Interviewer: The target is an ASCH domain-containing protein from Candidatus Magasanikbacteria bacterium CG_4_9_14_3_um_filter_32_9.

Its sequence is: MTKSFNVREPYLSYIKKGIKTIEGRLNKGKFADIKKDDIVLINDDFKVKIIGLNTYTTFKEMIMNEGIEKVIPNATSLDEAVNAYYKFYTKEQENEYGVIAIKMQLI

The starting minibinder is: MSLTPEELEAEFRAMLREMRRRGLIDEEEAEEYLAIFRRNVEEVVEAGSAYSVKSLIYLIAGDSGSEASAKERRRLARELAERVRRRQ

Structure prediction before any mutation:
């Protein structure tokens, strides 16, 4: 019954250190079903509590509103941060589903 | 001794073929997973970490598809990640 996410390095380590607090995904599938106060298992390793959710039209909008530091702490520019998402998602998918920002609290 | 991006892709493709054979993913899903892998594999190989490879494979195979087959897809992803670890 526990919900789970998989996060790649280096972002996984940033979550563990409490630096990255926002997980951004397409607003589809299991990510569209996330609720505030959910407990989520990350990489079969550790748990976070979901403490906030925001939706956006684009990853760029999400990153601008949430902050590069909280979303992709190693990015040196907005363009770099946005391009990291487009390695996983297409603009067509972004347009179709929109984006969800999932705020996490280590527990 | 690290696998090259090309060697790792060959292993990833084999995993996708097995997922297709078991009916866990369809052709469109397999093409999507491969495209994502190709866009990211060089960065992961350069990082040189078995965990970086594992986390990429898990992200693609575990989170991108149907929840109904997610457990079995993750099992196959774990098998691939273990083979890669042994060659690191």
């Amino acid at each position: 019954m526990t919900k789970s996410f998989n996060v790649r390095e280096p972002y996984l380590s940033y979550i563990k250190k409490g630096i990255k607090t926002i997980e951004g995904r397409l607003n589809k599938g299991k990510f569209a079903d996330i609720k505030k106060d959910d407990i989520v298992l990350i990489n079969d390793d550790f748990k976070v509590k979901i403490i906030g959710l925001n939706t956006y039209t684009t990853f760029k909008e999400m990153i601008m509103n949430e902050g590069i530091e909280k979303v992709i702490p190693n990015a040196t520019s907005l363009d770099e941060a946005v391009n990291a998402y487009y390695k996983f998602y297409t603009k067509e998918q972004e347009n179709e589903y929109g984006v969800i920002a999932i705020k996490m609290q280590l527990i | 001794m690290s696998l090259t991006p090309e060697e790792l892709e060959a292993e990833f493709r084999a995993m996708l073929r097995e997922m297709r054979r078991r009916g866990l993913i369809d052709e469109e899903e397999a093409e999507e997973y491969l495209a994502i892998f190709r866009r990211n594999v060089e960065e992961v190989v350069e990082a040189g970490s078995a965990y970086s490879v594992k986390s990429l494979i898990y992200l693609i195979a575990g989170d991108s598809g149907s929840e109904a087959s997610a457990k079995e897809r993750r099992r196959l992803a774990r098998e691939l990640a273990e083979r890669v670890r042994r060659r690191q």

Designer: Every structure and binding outcome we discuss is computed rather than measured.

Interviewer: Does E43Q+Y58F in the binder improve binding, or is it a liability?

Designer: It's a predicted liability. In the starting design, our reference, E43 forms salt bridges with target R8 and K87, and Y58 rests against target N6. The variant has no reliable placement on the target. Losing the negative charge may hurt, but this step can't separate that from losing the tyrosine hydroxyl.

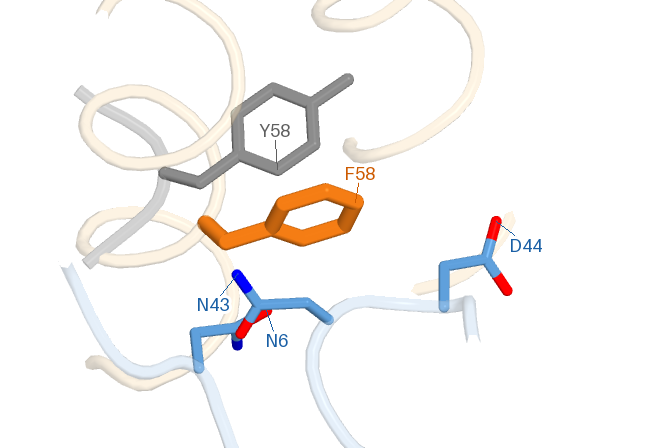
Binder mutation Y58F, with the old side chain gray, the new one orange, and target N6, N43 and D44 blue. Only one of the repeated predictions is pictured each time, with dashes for its possible hydrogen bonds; the description keeps to bonds found in a majority of the models.

Interviewer: Does F12Y+E67K improve binding to the target?

Designer: No, predicted binding is worse, and the binding arrangement becomes uncertain. Binder F12 has no consistent target contact, while E67 in helix 4 pairs with target K30. A lysine there could repel K30, though neither mutation is tested alone.

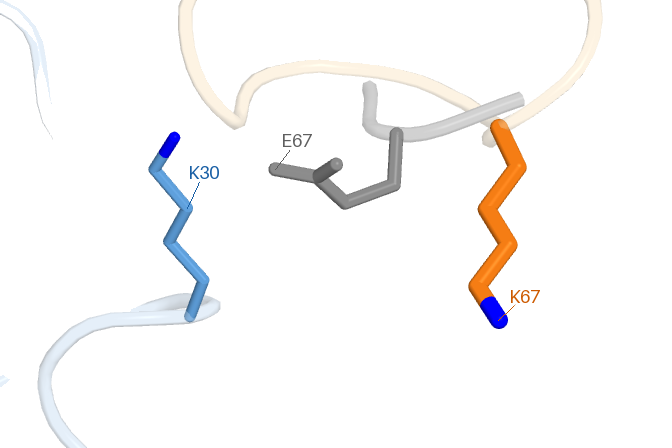
E67K, overlaid on the reference's pose, with target K30.

Interviewer: Is E43M something I'd regret ordering, binding-wise?

Designer: Probably; modelled binding gets worse, with no trustworthy pose. Methionine offers similar length but can't form glutamate's salt bridges to target R8 and K87, which suggests that charge matters at this helix 2 position.

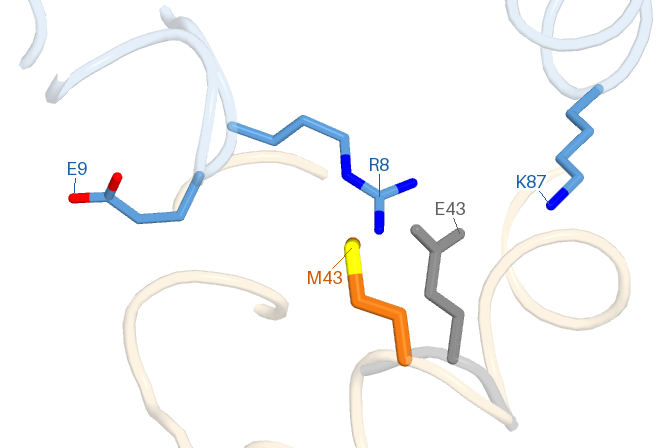
E43M, overlaid on the reference's pose, with target R8, E9 and K87.

Interviewer: Does E32R make this a better binder?

Designer: No, a worse one, by prediction. E32 in helix 2 hydrogen-bonds to target Q93. Arginine reverses the charge and replaces an acceptor with a donor, which might disrupt that bond, but its placement is too uncertain to tell.

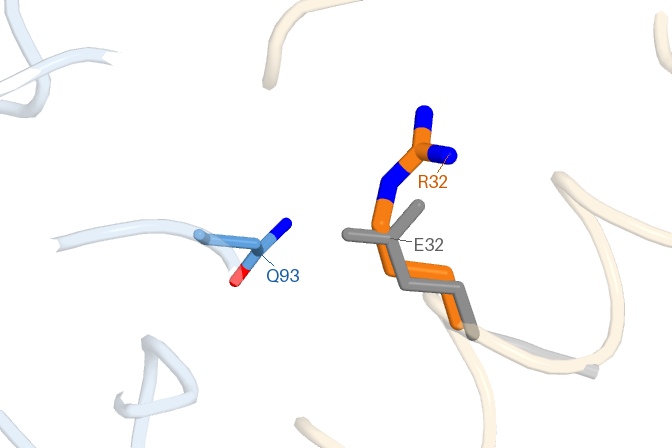
E32R, overlaid on the reference's pose, with target Q93.

Interviewer: What's your best estimate: does R74K strengthen, weaken or preserve binding?

Designer: It strengthens predicted binding greatly. R74 in helix 4 forms a salt bridge with target D44. Lysine keeps it, and also lies against target N6 and hydrogen-bonds to it. Its smaller charged tip plausibly fits better between those loop residues. This variant becomes the reference.

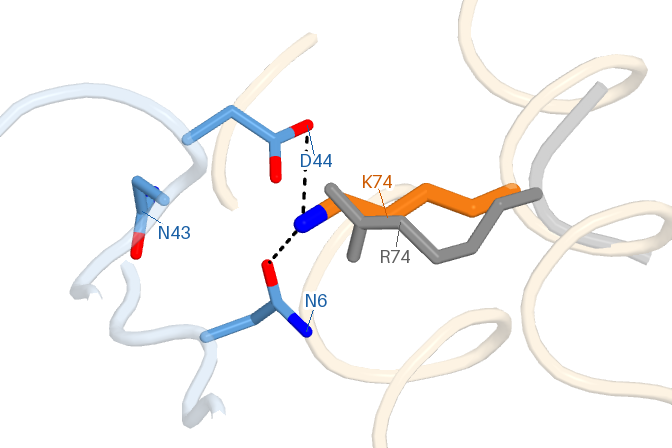
R74K with target N6, N43 and D44.

Interviewer: Is E43V an improvement or a liability?

Designer: A liability, as modelled. Short, uncharged valine gives up the salt bridges to target R8 and K87 and only grazes R8. Nearby, binder N40 loses its hydrogen bond to R8 and its packing against K87, so the glutamate may help organize this whole polar patch.

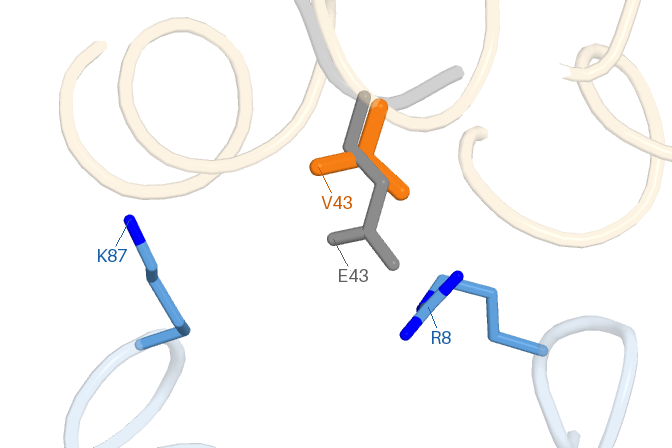
E43V with target R8 and K87.

Interviewer: Does L59F improve binding?

Designer: No, the prediction is roughly neutral. L59 in helix 3 sits against target R8 and F88; phenylalanine keeps F88 and trades R8 for N6 and R25. Binder L56 switches from target F88 to R8, and binder N40 stops packing against target K87. The gains and losses seem to cancel, and the reference keeps leucine.

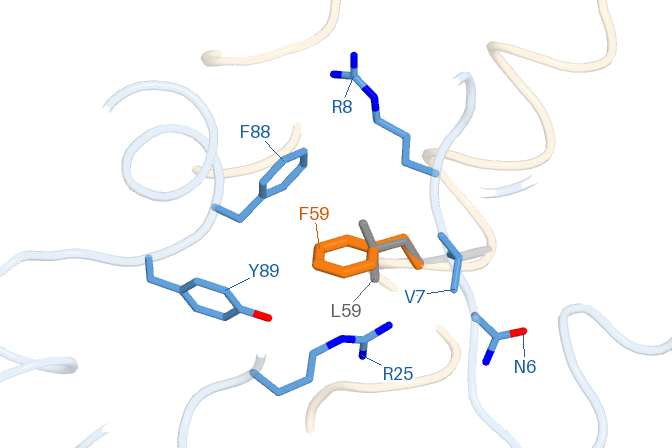
L59F with target N6, V7, R8, R25, F88 and Y89.

Interviewer: Would I regret ordering D63W?

Designer: Probably; predicted binding gets far worse. D63 in helix 3 nestles among target F5, N6, K30 and F31, hydrogen-bonds to N6's backbone and side chain, and forms salt bridges with R25 and K30. Tryptophan instead lies against target F88 and Y89. Binder E67 also loses its salt bridge, and binder K74 its hydrogen bond to N6. Aromatic packing apparently can't replace that polar network.

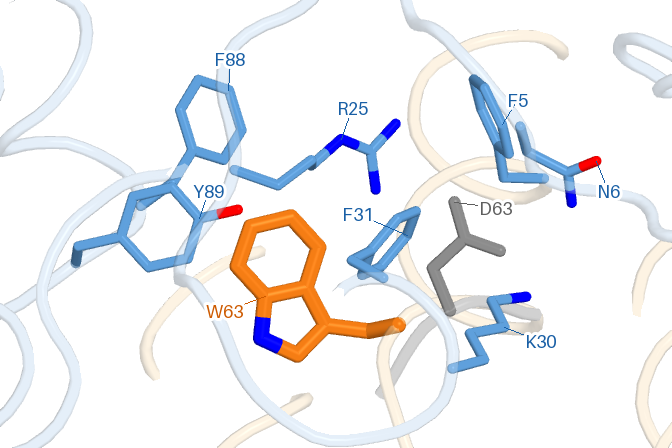
D63W with target F5, N6, R25, K30, F31, F88 and Y89.

Interviewer: Does N40L+S55M make it a better binder?

Designer: No, a far worse one in the prediction. Leucine keeps N40's packing against target K87 and F88 but can't hydrogen-bond to R8 or the K87 backbone. Methionine at binder position 55 still touches target R8 and reaches N43, but loses serine's bond to the E9 backbone. Packing by binder R39 and L56 also drops away. Both mutations remove hydrogen bonds, so either could be responsible.

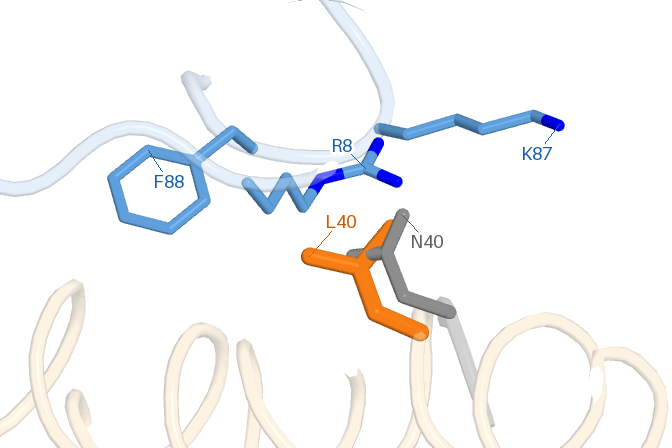
N40L with target R8, K87 and F88.

Interviewer: Would you estimate that A61V+R75E strengthens, weakens or preserves binding?

Designer: Strengthens, by this computed estimate. Neither position, in helices 3 and 4 respectively, contacts the target consistently before or after, but binder L56 gains packing against target R8. The effect may be indirect, through how the helices settle, and I can't credit either mutation alone. Both join R74K in the reference.

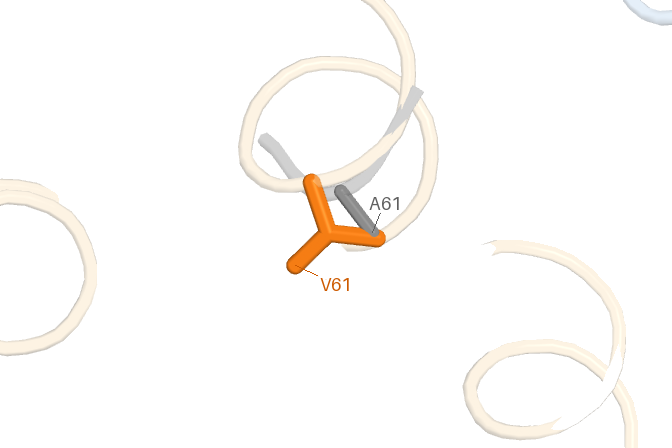
A61V, with no target residue close enough to draw.

Interviewer: Does E43Q+V44M help binding, or is it a liability?

Designer: It's a predicted liability. Glutamine hydrogen-bonds to target R8, but the salt bridges to R8 and K87 disappear. Methionine loses V44's faint contact with R8, and binder E67 no longer packs against target K30. The mutations aren't separated here, but lost charge would fit the other results at position 43.

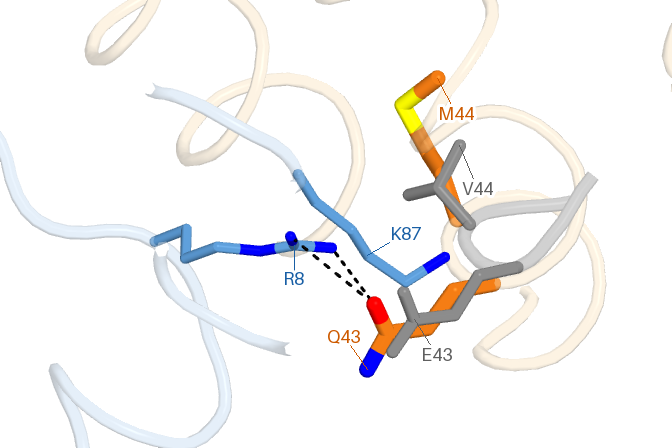
E43Q+V44M with target R8 and K87.

Interviewer: Does A14R improve binding to the target?

Designer: No, it's computed to be roughly neutral. Neither alanine nor arginine at this helix 1 position makes a lasting target contact, so the added charge has no evident partner there. The reference is unchanged.

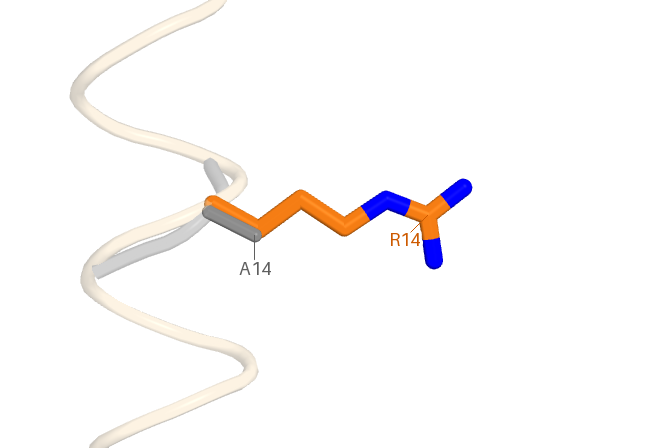
A14R, with no target residue close enough to draw.

Interviewer: Is D63M an order I'd regret?

Designer: Probably; expected binding is far worse. Methionine abandons aspartate's network with target N6, R25 and K30 and settles against F88 and Y89, while binder E67 loses its hold on K30. Since a flexible side chain fares as tryptophan does, the likely problem is losing a small, charged group that suits this site.

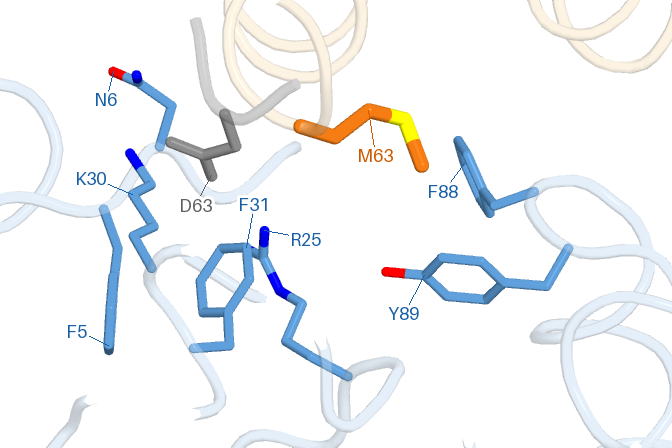
D63M with target F5, N6, R25, K30, F31, F88 and Y89.

Interviewer: Does S52Q make this a better binder?

Designer: No, it's about the same in the prediction. S52 in helix 3 just brushes target E9, and the longer glutamine rests against it without forming a hydrogen bond. The extra contact brings no clear benefit, so serine stays.

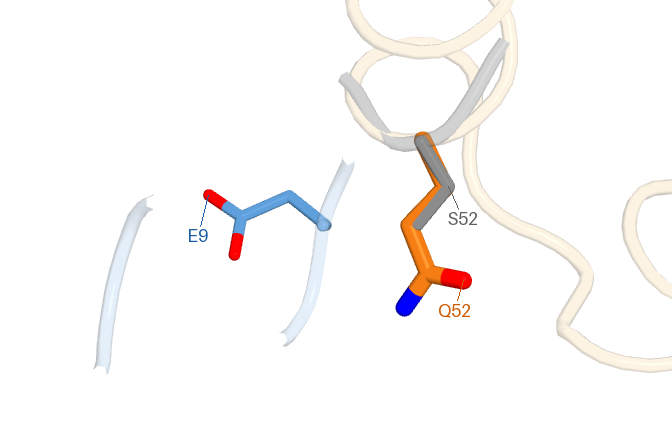
S52Q with target E9.

Interviewer: What's your estimate for R39T+K74S: stronger, weaker or preserved binding?

Designer: Much weaker, as predicted, with no dependable pose. In the reference, R39 leans on target K87 and hydrogen-bonds to its backbone, while K74 engages target N6 and D44. The short, neutral replacements probably can't reach those partners, though I can't divide the loss between them.

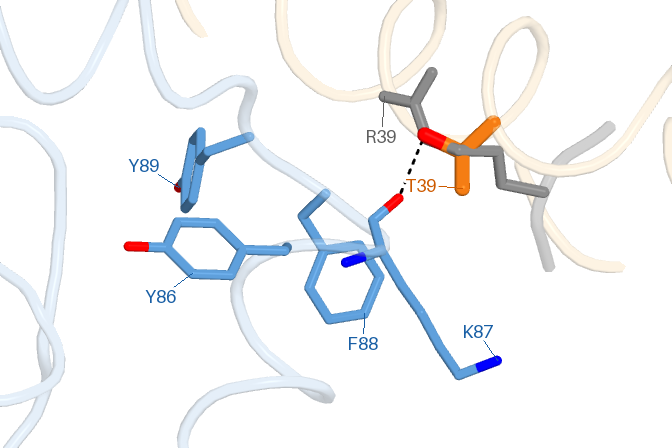
R39T with target Y86, K87, F88 and Y89.

Interviewer: Does S55H improve binding, or is it a liability?

Designer: It's a large predicted liability. Histidine stays against target R8 but swaps serine's hydrogen bond to the E9 backbone for one to target N43. Binder L56 also loses contact with R8. As with methionine earlier, a larger side chain seems unable to reproduce serine's close approach to the backbone.

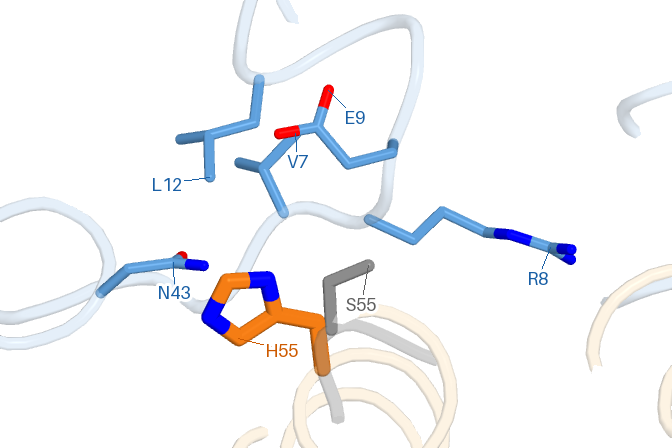
S55H with target V7, R8, E9, L12 and N43.

Interviewer: Does I57L improve binding?

Designer: Yes, predicted binding improves. Neither side chain at this helix 3 position has a persistent target contact, but neighboring binder Y58 gains packing against target N43. Moving the side chain's branch point may adjust the binder's internal packing, although the contacts don't establish that. I57L enters the reference.

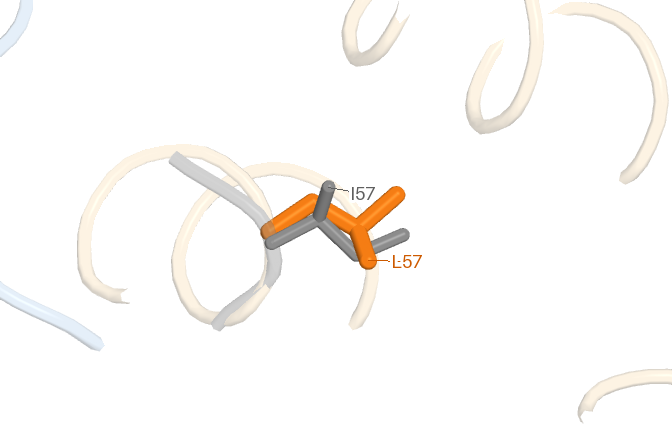
I57L, with no target residue close enough to draw.

Interviewer: Would I regret ordering K74V, binding-wise?

Designer: Probably; modelled binding gets worse. Valine loses lysine's hydrogen bond and packing with target N6, and the salt bridge to D44 gives way to a glancing contact. It appears to lack both the reach and the charge for this site, so lysine stays.

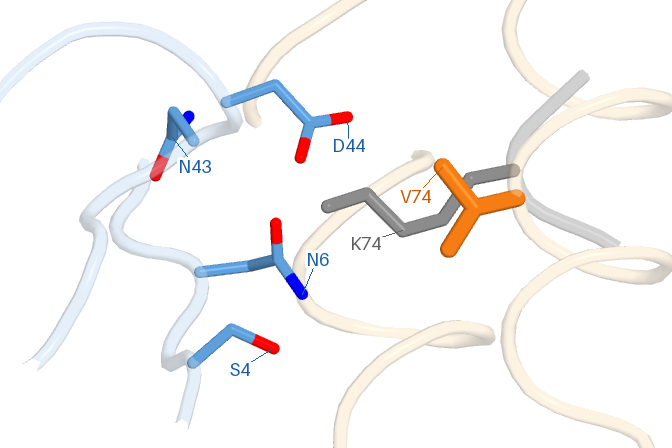
K74V with target S4, N6, N43 and D44.

Interviewer: Which design comes out best overall?

Designer: The one carrying I57L+A61V+R74K+R75E. Its predicted binding is far better than the starting design's, and its interface is modelled with confidence.

Its sequence is: MSLTPEELEAEFRAMLREMRRRGLIDEEEAEEYLAIFRRNVEEVVEAGSAYSVKSLLYLIVGDSGSEASAKERKELARELAERVRRRQ

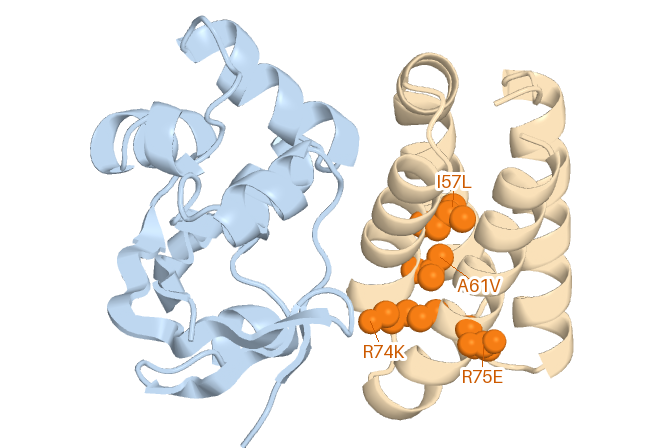
The final complex, with the target pale blue, the binder pale orange, and side chains that differ from the start as orange spheres.

Interviewer: So what does this target want from a binder?

Designer: The predictions favor well-matched charges and hydrogen bonds around a hydrophobic patch. On the binder, they favor aspartate at 63 for target N6, R25 and K30, and glutamate at 43 for target R8 and K87. Position 74 does best with lysine, which reaches both target N6 and D44, and position 55 with a small serine that bonds to the target's E9 backbone.

They also favor keeping binder E32, and probably R39, N40 and E67, though those three change only alongside other mutations. Binder I36, L56 and L59 supply hydrophobic packing against target F88, with phenylalanine tolerated at 59. Away from direct contact, binder L57 and the V61 and E75 pair appear to help indirectly.

What the predictions disfavor is removing or reversing the interface's charges, putting bulk at 55, and replacing polar anchors with hydrophobic side chains, even ones that find new contacts.